# Reading a minibinder's interface with dynactin subunit 6

The target is dynactin subunit 6 from Dothideomycetes: MSHPDRARPEPNRRSSTAPKRTSMLPKPSSVFLDSSVLIAQHAQLTGTQPITIGPNTVLHPHCKLSSALAPVVLGEGCVVFERAKVGVGMGAELDAGSRRSSVAPTRITANVRESMRSEGTFLGKNVVVESNAIVEAAEVGEGTVIEVSAVVGRGSIIGKYCTISSSSYLPPNTRLPDYTVVFSGSQQRVDRTLQLHPEILDAKMTVHAKQLDMFKKLIPNNIAKWAA

The starting design is an 89-residue minibinder: SEIAELLRRILSGDGDSEAIRRLMELIQNRESFIELLELVEESPGDIDRYYERVIGSKNKDLIFFAVFLKSMRRLQEFFRLYSGYYFRR

Computed backbone of the complex, before any changes:
């Protein structure tokens, strides 16, 4: 088998609950990318439910977005670093054993607009997901940073401008108000400094914009693989 | 180098908004950006002291640069993991 150039596999209906074909993954037919998105080599988009990625968002190499169990939406200007994983199901031990496909991703109903946040993963504007972090949250508010190897459990609703410190673990259905800092695993406090000093927050957002520009200069863009 | 001199001046309190503006202009290419990353790695405590000193001030340019430098420290982890891919010379 020399070259599998017919890389657009059929949107195959699995005739059983049998294992997926992963070596020649079909692109999700529901990937909606703004033309300004940067997708690095080896970033992975998987799953059959919608994946929507807003303008100027940067996906670093080896990150993974999965819509296998629920939709994934990234707002404008997000950054997903290396080996970060976003989407419902990403926290399960993917290598804990053979995956038996016992859960059907058919929970999206006609009344989806009211329940999408609770049944998907939605990242607001300028959210940063650092290396090895796992985000299964229902919603992550604008400007929040999920630091290295932090885990945000399914159904969580995270406010704006929060910091989930490195290696923190937030269990499912955690709710954090805006401006919350999570530290020491799961301890938390509202950081009143950002509330009292809007100039610091403005600086953080300005720096974020500058870093997006720098990533676009440094990282080769492989978006054509996903847009074709 | 000019980047190293500008950074030293800014961190020591001798730099001003013009020094910051000049430095931000200089790092608009890959080689200069990598040079700054290496300098940030060599100055682990100086960045924290700079941040603490300026965060209480009302100078937006100094605050911007302090936040920028702290954000760049996170890029050191990225550079370490992927330097062969992104920062080849």
């Amino acid at each position: 088998m020399s070259h599998p150039d017919r890389a657009r596999p059929e949107p195959n209906r699995r005739s059983s609950t049998a294992p997926k074909r992963t070596s020649m993954l079909p692109k999700p037919s529901s990937v909606f990318l703004d033309s300004s998105v940067l997708i690095a080599q080896h970033a992975q988009l998987t799953g059959t439910q919608p994946i929507t990625i807003g303008p100027n968002t940067v996906l670093h190499p080896h990150c993974k977005l999965s819509s296998a169990l629920a939709p994934v939406v990234l707002g404008e200007g997000c950054v997903v670093f290396e080996r970060a994983k976003v989407g419902v199901g990403m926290g399960a031990e993917l290598d804990a054993g053979s995956r038996r496909s016992s859960v059907a991703p058919t929970r999206i109903t006609a009344n989806v607009r009211e329940s999408m946040r609770s049944e998907g993963t939605f990242l607001g504007k300028n959210v940063v997901v650092e290396s090895n972090a796992i985000v299964e949250a229902a919603e992550v508010g604008e400007g929040t940073v999920i630091e290295v190897s932090a885990v945000v459990g399914r159904g969580s609703i995270i406010g704006k401008y929060c910091t989930i410190s490195s290696s923190s673990y937030l269990p499912p259905n955690t709710r954090l108000p805006d401006y919350t800092v999570v530290f020491s695993g799961s301890q938390q406090r509202v950081d009143r400094t950002l509330q009292l000093h809007p100039e610091i927050l403005d600086a953080k957002m300005t720096v974020h914009a500058k870093q997006l520009d720098m990533f676009k200069k440094l990282i080769p863009n492989n978006i054509a693989k996903w847009a074709a | 180098s000019e980047i190293a001199e500008l950074l030293r001046r800014i961190l020591s309190g001798d730099g001003d908004s013009e020094a910051i503006r000049r430095l931000m202009e200089l790092i608009q290419n890959r080689e200069s950006f990598i040079e700054l990353l290496e300098l940030v790695e060599e100055s682990p405590g100086d960045i924290d002291r700079y941040y603490e000193r300026v965060i209480g001030s009302k100078n937006k340019d100094l605050i911007f640069f302090a936040v920028f430098l702290k954000s760049m420290r996170r890029l050191q982890e990225f550079f370490r993991l992927y330097s062969g891919y992104y920062f080849r010379r």

The site has two parts. One is a target helix that presents the nonpolar I200, A203, V207, M214, F215 and L218 among polar neighbours such as K210 and Q211. The other is a set of target loops bearing H60, P61, F81 and the acidic E82, E130 and E147. The binder's fifth helix runs across both.

All structures and outcomes here are computational predictions, untested by experiment. Each trial changes the binder and is compared with the parent sequence, the best design up to that point.

## The middle of the target helix

Trial 1 changes V to A at position 67, and predicted affinity is severely compromised. Binder V67 sits on the fifth helix against target A203, K204 and V207. With alanine, the complex cannot be modelled reliably, which suggests that valine's two extra methyl groups fill space that matters.

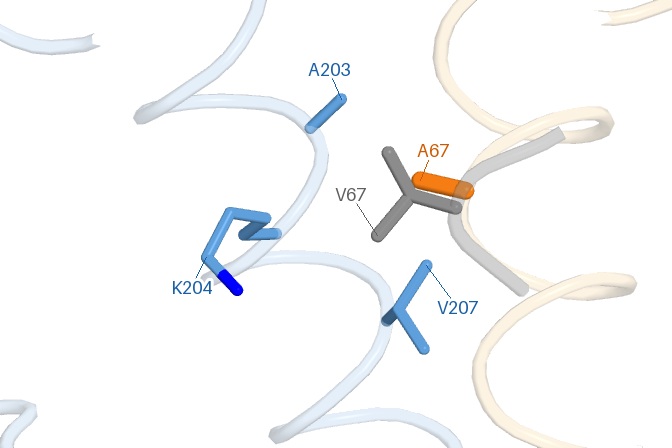
V to A at position 67 beside target A203, K204 and V207, with the old side chain gray, the new one orange and target residues blue. Here and below, any dashes link polar atoms that lie close in one sampled model; some don't hold up in repeat predictions, and the text doesn't count them.

Trial 2 introduces S to D at position 71 and F to M at position 87, and predicted binding holds about steady. Binder S71 only grazes target V207 and Q211, while aspartate rests against V207. In the binder's tail, methionine gives up F87's contact with target L218. The effects may be small or may cancel.

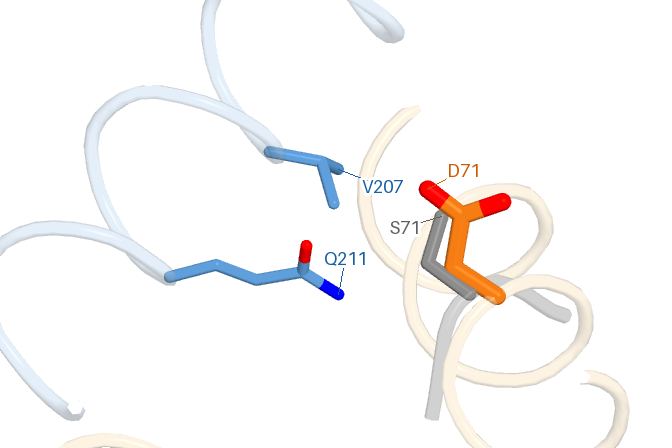
S to D at position 71, with target V207 and Q211.

Trial 3 combines R to K at position 30, V to A at position 67 and Y to L at position 85, and is probably looser than the parent sequence. Originally, binder R30 touches target L218, and binder Y85 meets target P61 and hydrogen-bonds to Q41. The variant has no dependable placement. A67 is the natural suspect, though the contacts cannot explain why it costs less here than alone.

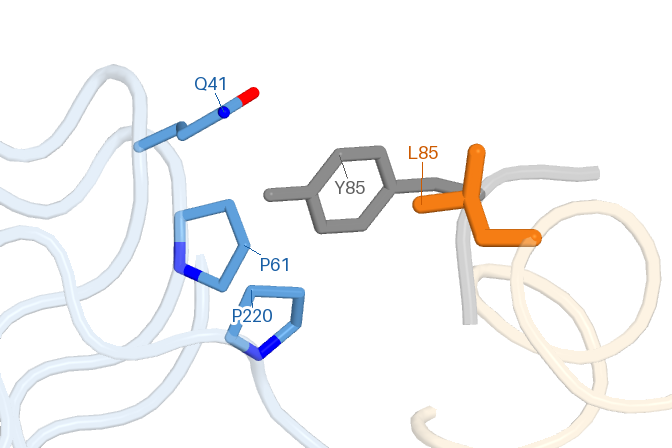
Y to L at position 85, with target Q41, P61 and P220.

In trial 4, incorporating S to M at position 71 is expected to boost affinity. Methionine lies against both target V207 and Q211, which serine hardly reaches. Its long, flexible, nonpolar side chain plausibly fills a gap, outweighing binder Y85's lost contact with target Q41. M71 joins the parent sequence.

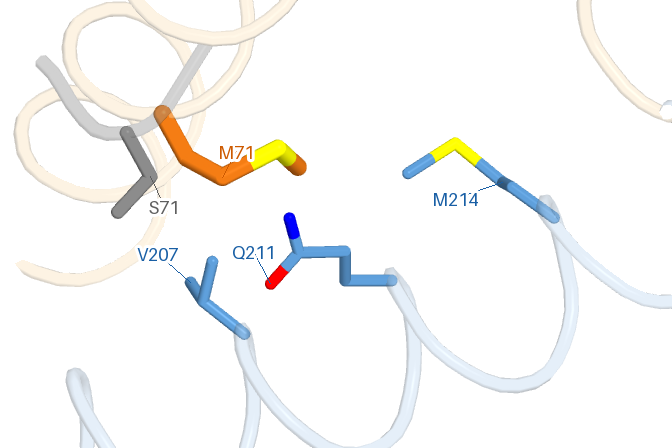
S to M at position 71, with target V207, Q211 and M214.

## The binder's tail and helical contacts

In trial 5, the binder carrying S to P at position 57 and Y to L at position 86 is predicted to underperform the parent sequence. Loop position 57 makes no lasting contact either way. Binder Y86 hydrogen-bonds to target H60 and touches P61 and I219; leucine does neither, and the binder shifts. Losing the tyrosine may be responsible, but proline could also disturb its loop.

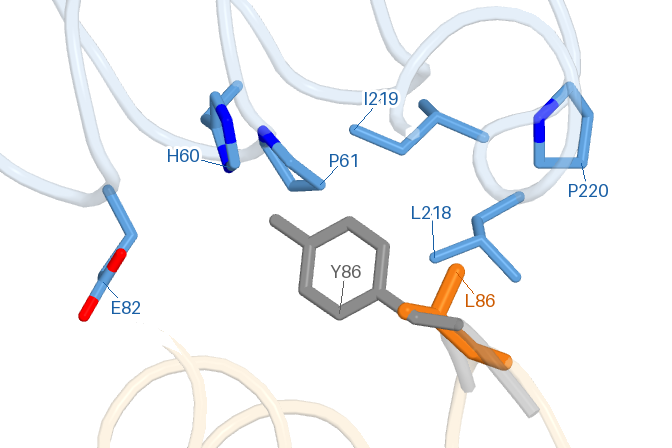
Y to L at position 86, with target H60, P61, E82 and I219 among the residues drawn.

Trial 6 pairs I to P at position 55 with F to L at position 68, and computed affinity is badly compromised. Proline, a poor fit for the binder's fourth helix, loses I55's contact with target I200. Binder F68 spans target V207 and M214, whereas the smaller leucine reaches only V207. Either loss could matter.

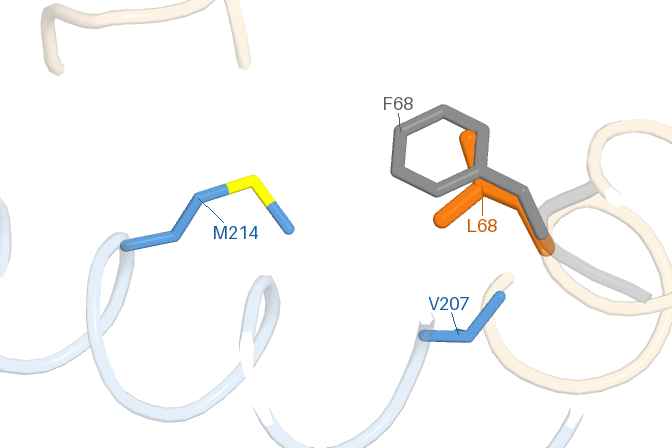
F to L at position 68, with target V207 and M214.

When trial 7 introduces I to L at position 55 and M to H at position 71, modelled binding declines. Leucine only brushes target I200, and histidine keeps target V207 but loses Q211. Both residues are similar in size to those they replace, so shape or polarity may count here.

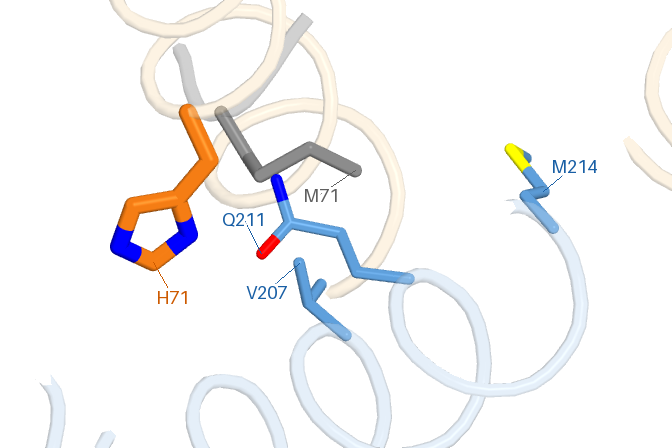
M to H at position 71, with target V207, Q211 and M214.

## The edges of the interface

Trial 8 makes E to D at position 52, L to K at position 81 and Y to A at position 85, and is probably much tighter than the parent sequence. Binder positions 52 and 81, both helical, have no persistent target contact before or after, and alanine removes Y85's contact with target P61. The contacts do not explain the gain, and no single change can claim it. All three are carried forward.

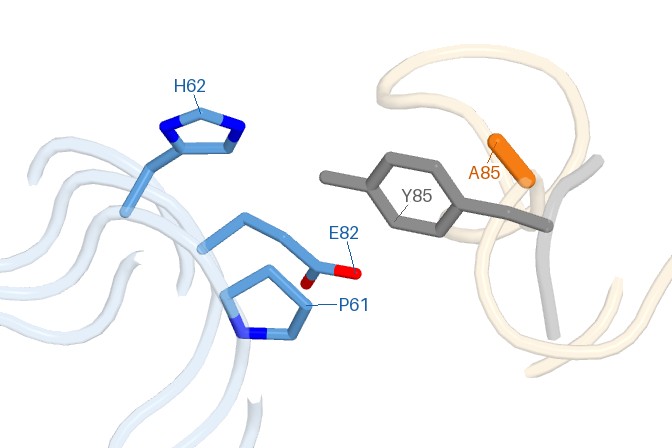
Y to A at position 85, with target P61, H62 and E82.

In trial 9, M to N at position 24 is predicted to reduce affinity sharply. From the second helix, binder M24 lies against target K210, whose side chain has a long hydrocarbon stem. The shorter, polar asparagine loses that contact, and the binder moves, taking its F78 from target F81 toward F215. The methionine may help seat the whole binder.

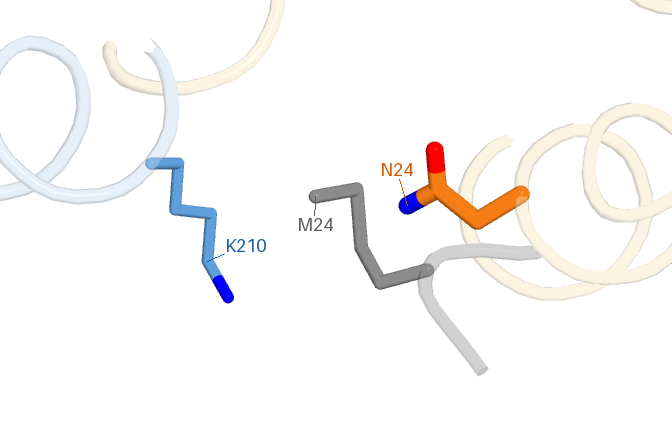
M to N at position 24, with target K210.

## From the target helix to the acidic loops

With F to T at position 64 and M to L at position 71, the binder of trial 10 is expected to fall far short of the parent sequence. Binder F64 covers target T206 and V207, and threonine holds neither. Leucine keeps target Q211 but loses V207, and the binder shifts. Two contacts with V207 vanish together, so their costs cannot be separated.

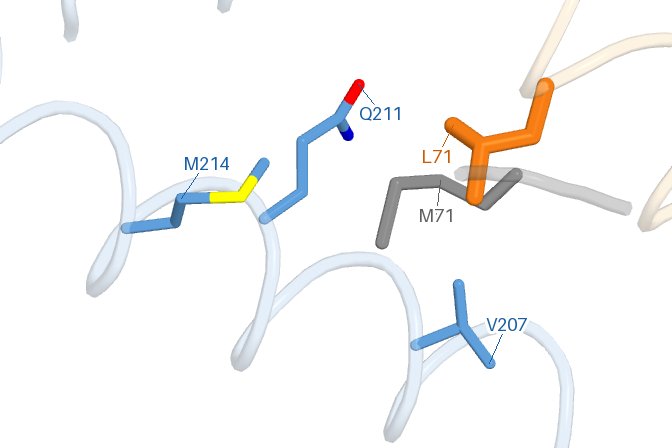
M to L at position 71, with target V207, Q211 and M214.

Trial 11 changes R to F at position 30, R to Y at position 74 and Y to Q at position 82, leaving predicted affinity heavily compromised. Phenylalanine loses R30's hydrogen bond to the backbone of target L218. Binder Y74 touches target F81 and E130 but cannot replace arginine's salt bridge to E130. Glutamine scarcely reaches target E82, where binder Y82 touches E82 and S131 and hydrogen-bonds to N132. Any of these losses could contribute.

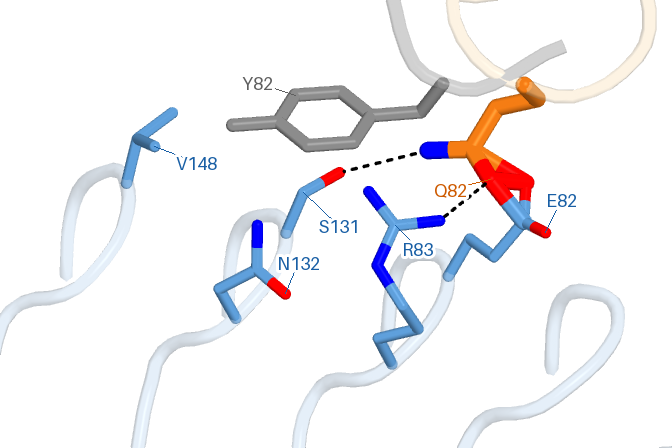
Y to Q at position 82, with target E82, R83, S131, N132 and V148.

When F to Y at position 78 and Y to T at position 86 enter in trial 12, computed binding declines steeply. Binder Y78 keeps target F81 and gains a hydrogen bond to S131, but leaves E130 and V148. Threonine loses all of Y86's contacts, including hydrogen bonds to target H60 and E82. A new hydrogen bond evidently need not repay contacts lost elsewhere.

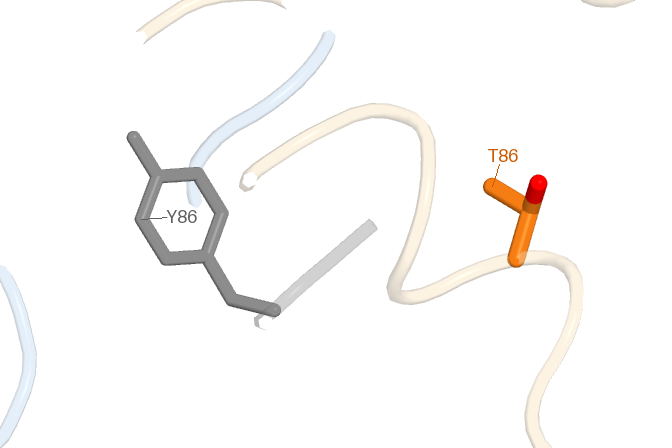
Y to T at position 86, with the old binder laid onto the new pose and no target residue near enough to draw.

Trial 13, with F to W at position 33 and L to W at position 75, is probably far looser than the parent sequence. On the binder's third helix, W33 keeps the contacts with target M214 and L218. Binder L75 sits against target F81 and F215, but tryptophan meets Q211 and M214 instead, perhaps because it is too broad for that space. Binder K81 also ends up near target R83, a pairing of like charges.

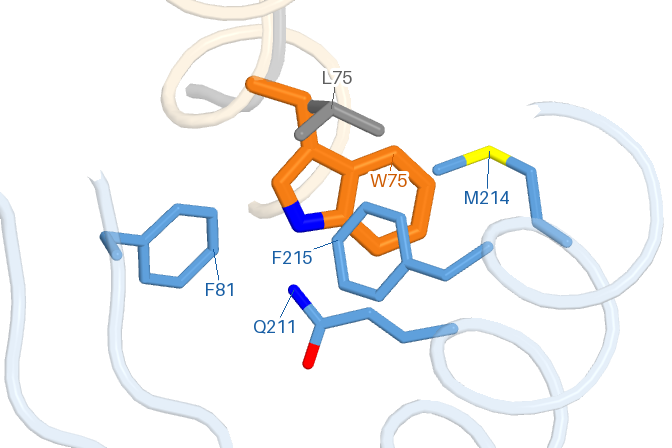
L to W at position 75, with target F81, Q211, M214 and F215.

In trial 14, incorporating V to Q at position 67 is expected to reduce affinity. Glutamine hydrogen-bonds to the backbone of target I200 and keeps K204, but loses A203 and V207. Taken with the alanine result, this suggests a spot that needs compact nonpolar bulk.

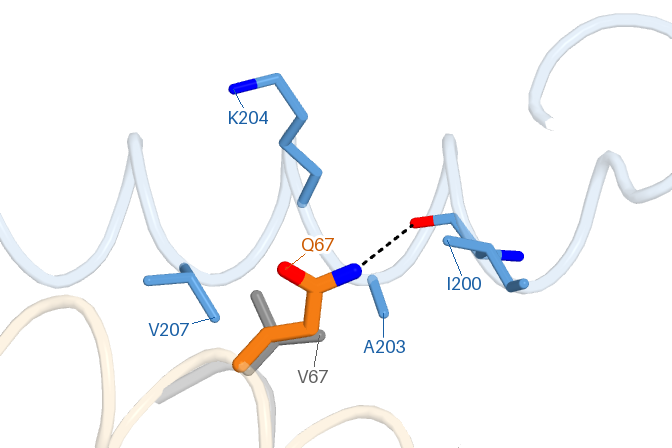
V to Q at position 67, with target I200, A203, K204 and V207.

## Around target F81 and E130

The binder of trial 15, carrying I to T at position 27 and R to W at position 74, is predicted to underperform the parent sequence badly. Position 27, on the second helix, has no stable target contact either way, though threonine could affect the binder's own packing. Tryptophan touches target E130 without arginine's salt bridge, and binder L75 and F78 lose loop contacts. The missing charge is a plausible cause.

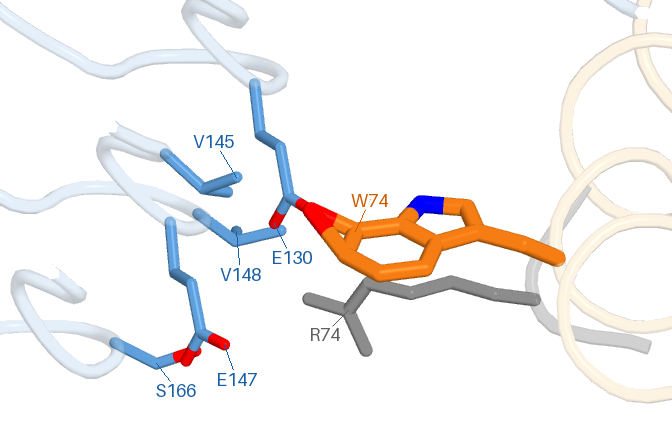
R to W at position 74, with target E130, V145, E147, V148 and S166.

Trial 16 makes L to R at position 75 and F to Y at position 87, and predicted affinity is improved. Arginine gives up target F215 but keeps F81, forms a salt bridge to E130 and hydrogen-bonds to Q211. Binder Y87 loses the contact with target L218, and the binder shifts, bringing its F78 onto target H60 and F215. Arginine's nonpolar stem and charged tip seem to suit this mixed surface, though its effect is not isolated. Both changes enter the parent sequence.

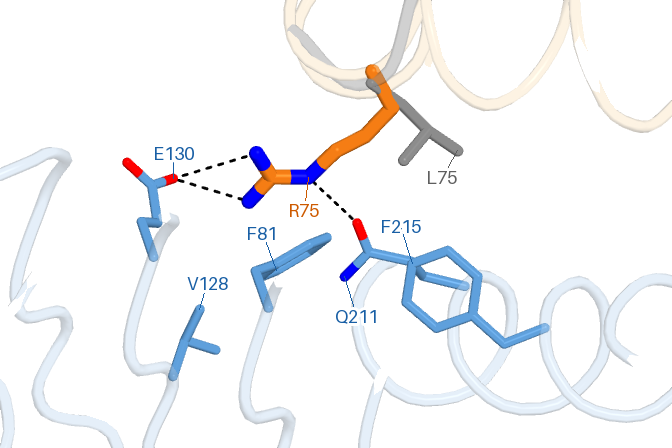
L to R at position 75, with target F81, V128, E130, Q211 and F215.

When trial 17 introduces R to M at position 75 and Y to F at position 82, modelled binding declines greatly. Methionine touches target F215 but loses F81, the salt bridge and the hydrogen bond. The binder shifts again, and its position 82 moves from target L218 and I219 to E82 and S131. This fits a role for R75's charge, although the missing tyrosine hydroxyl could also matter.

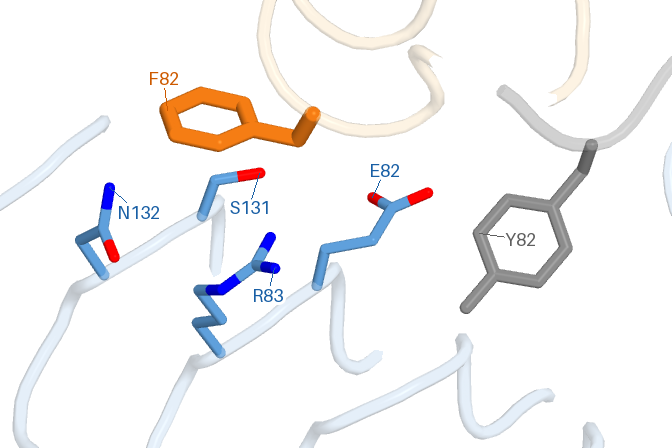
Y to F at position 82, with the old binder laid onto the new pose and target E82, R83, S131 and N132 drawn.

Trial 18 changes R to Y at position 74, and is probably much looser than the parent sequence. Binder R74 forms salt bridges to target E130 and E147; with tyrosine, no trustworthy complex emerges. Because the change is made alone, it supports the inference from trials 11 and 15 that an aromatic ring cannot stand in for this positive charge.

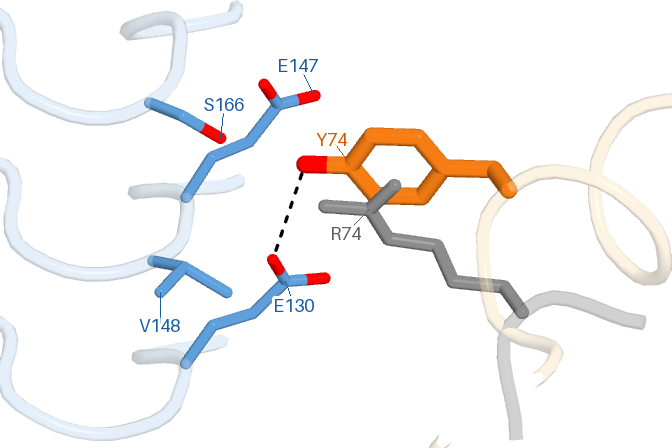
R to Y at position 74, with target E130, E147, V148 and S166.

## The whole interface

The best design comes from trial 16: SEIAELLRRILSGDGDSEAIRRLMELIQNRESFIELLELVEESPGDIDRYYDRVIGSKNKDLIFFAVFLKMMRRRQEFFRKYSGAYYRR

It carries D52, M71, R75, K81, A85 and Y87. It is predicted to bind far better than the starting design, and its interface is modelled with confidence.

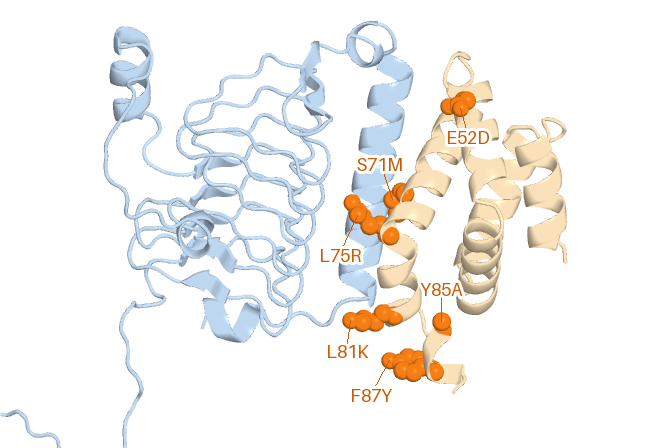
The final complex, with the target pale blue, the binder pale orange and side chains that differ from the start as orange spheres.

Along the target helix, the predictions favor well-fitted nonpolar side chains. Single changes support valine at binder position 67, methionine at 71 against target V207 and Q211, and methionine at 24 against target K210. Combined changes suggest keeping binder I55 on target I200, F64 on V207 and F68 on M214.

At the acidic loops, they favor arginine at binder position 74, pairing with target E130 and E147, and less certainly at 75. Beyond these, binder F78, F79 and Y82 supply aromatic cover for the patch from target M214 to I219. Binder Y86 seems worth retaining too, although it makes no steady contact in the final model.

The predictions argue against a smaller or polar residue at binder position 67, a short polar one at 24 and aromatic rings at 74. More tentatively, they disfavor proline at 55 and tryptophan at 75.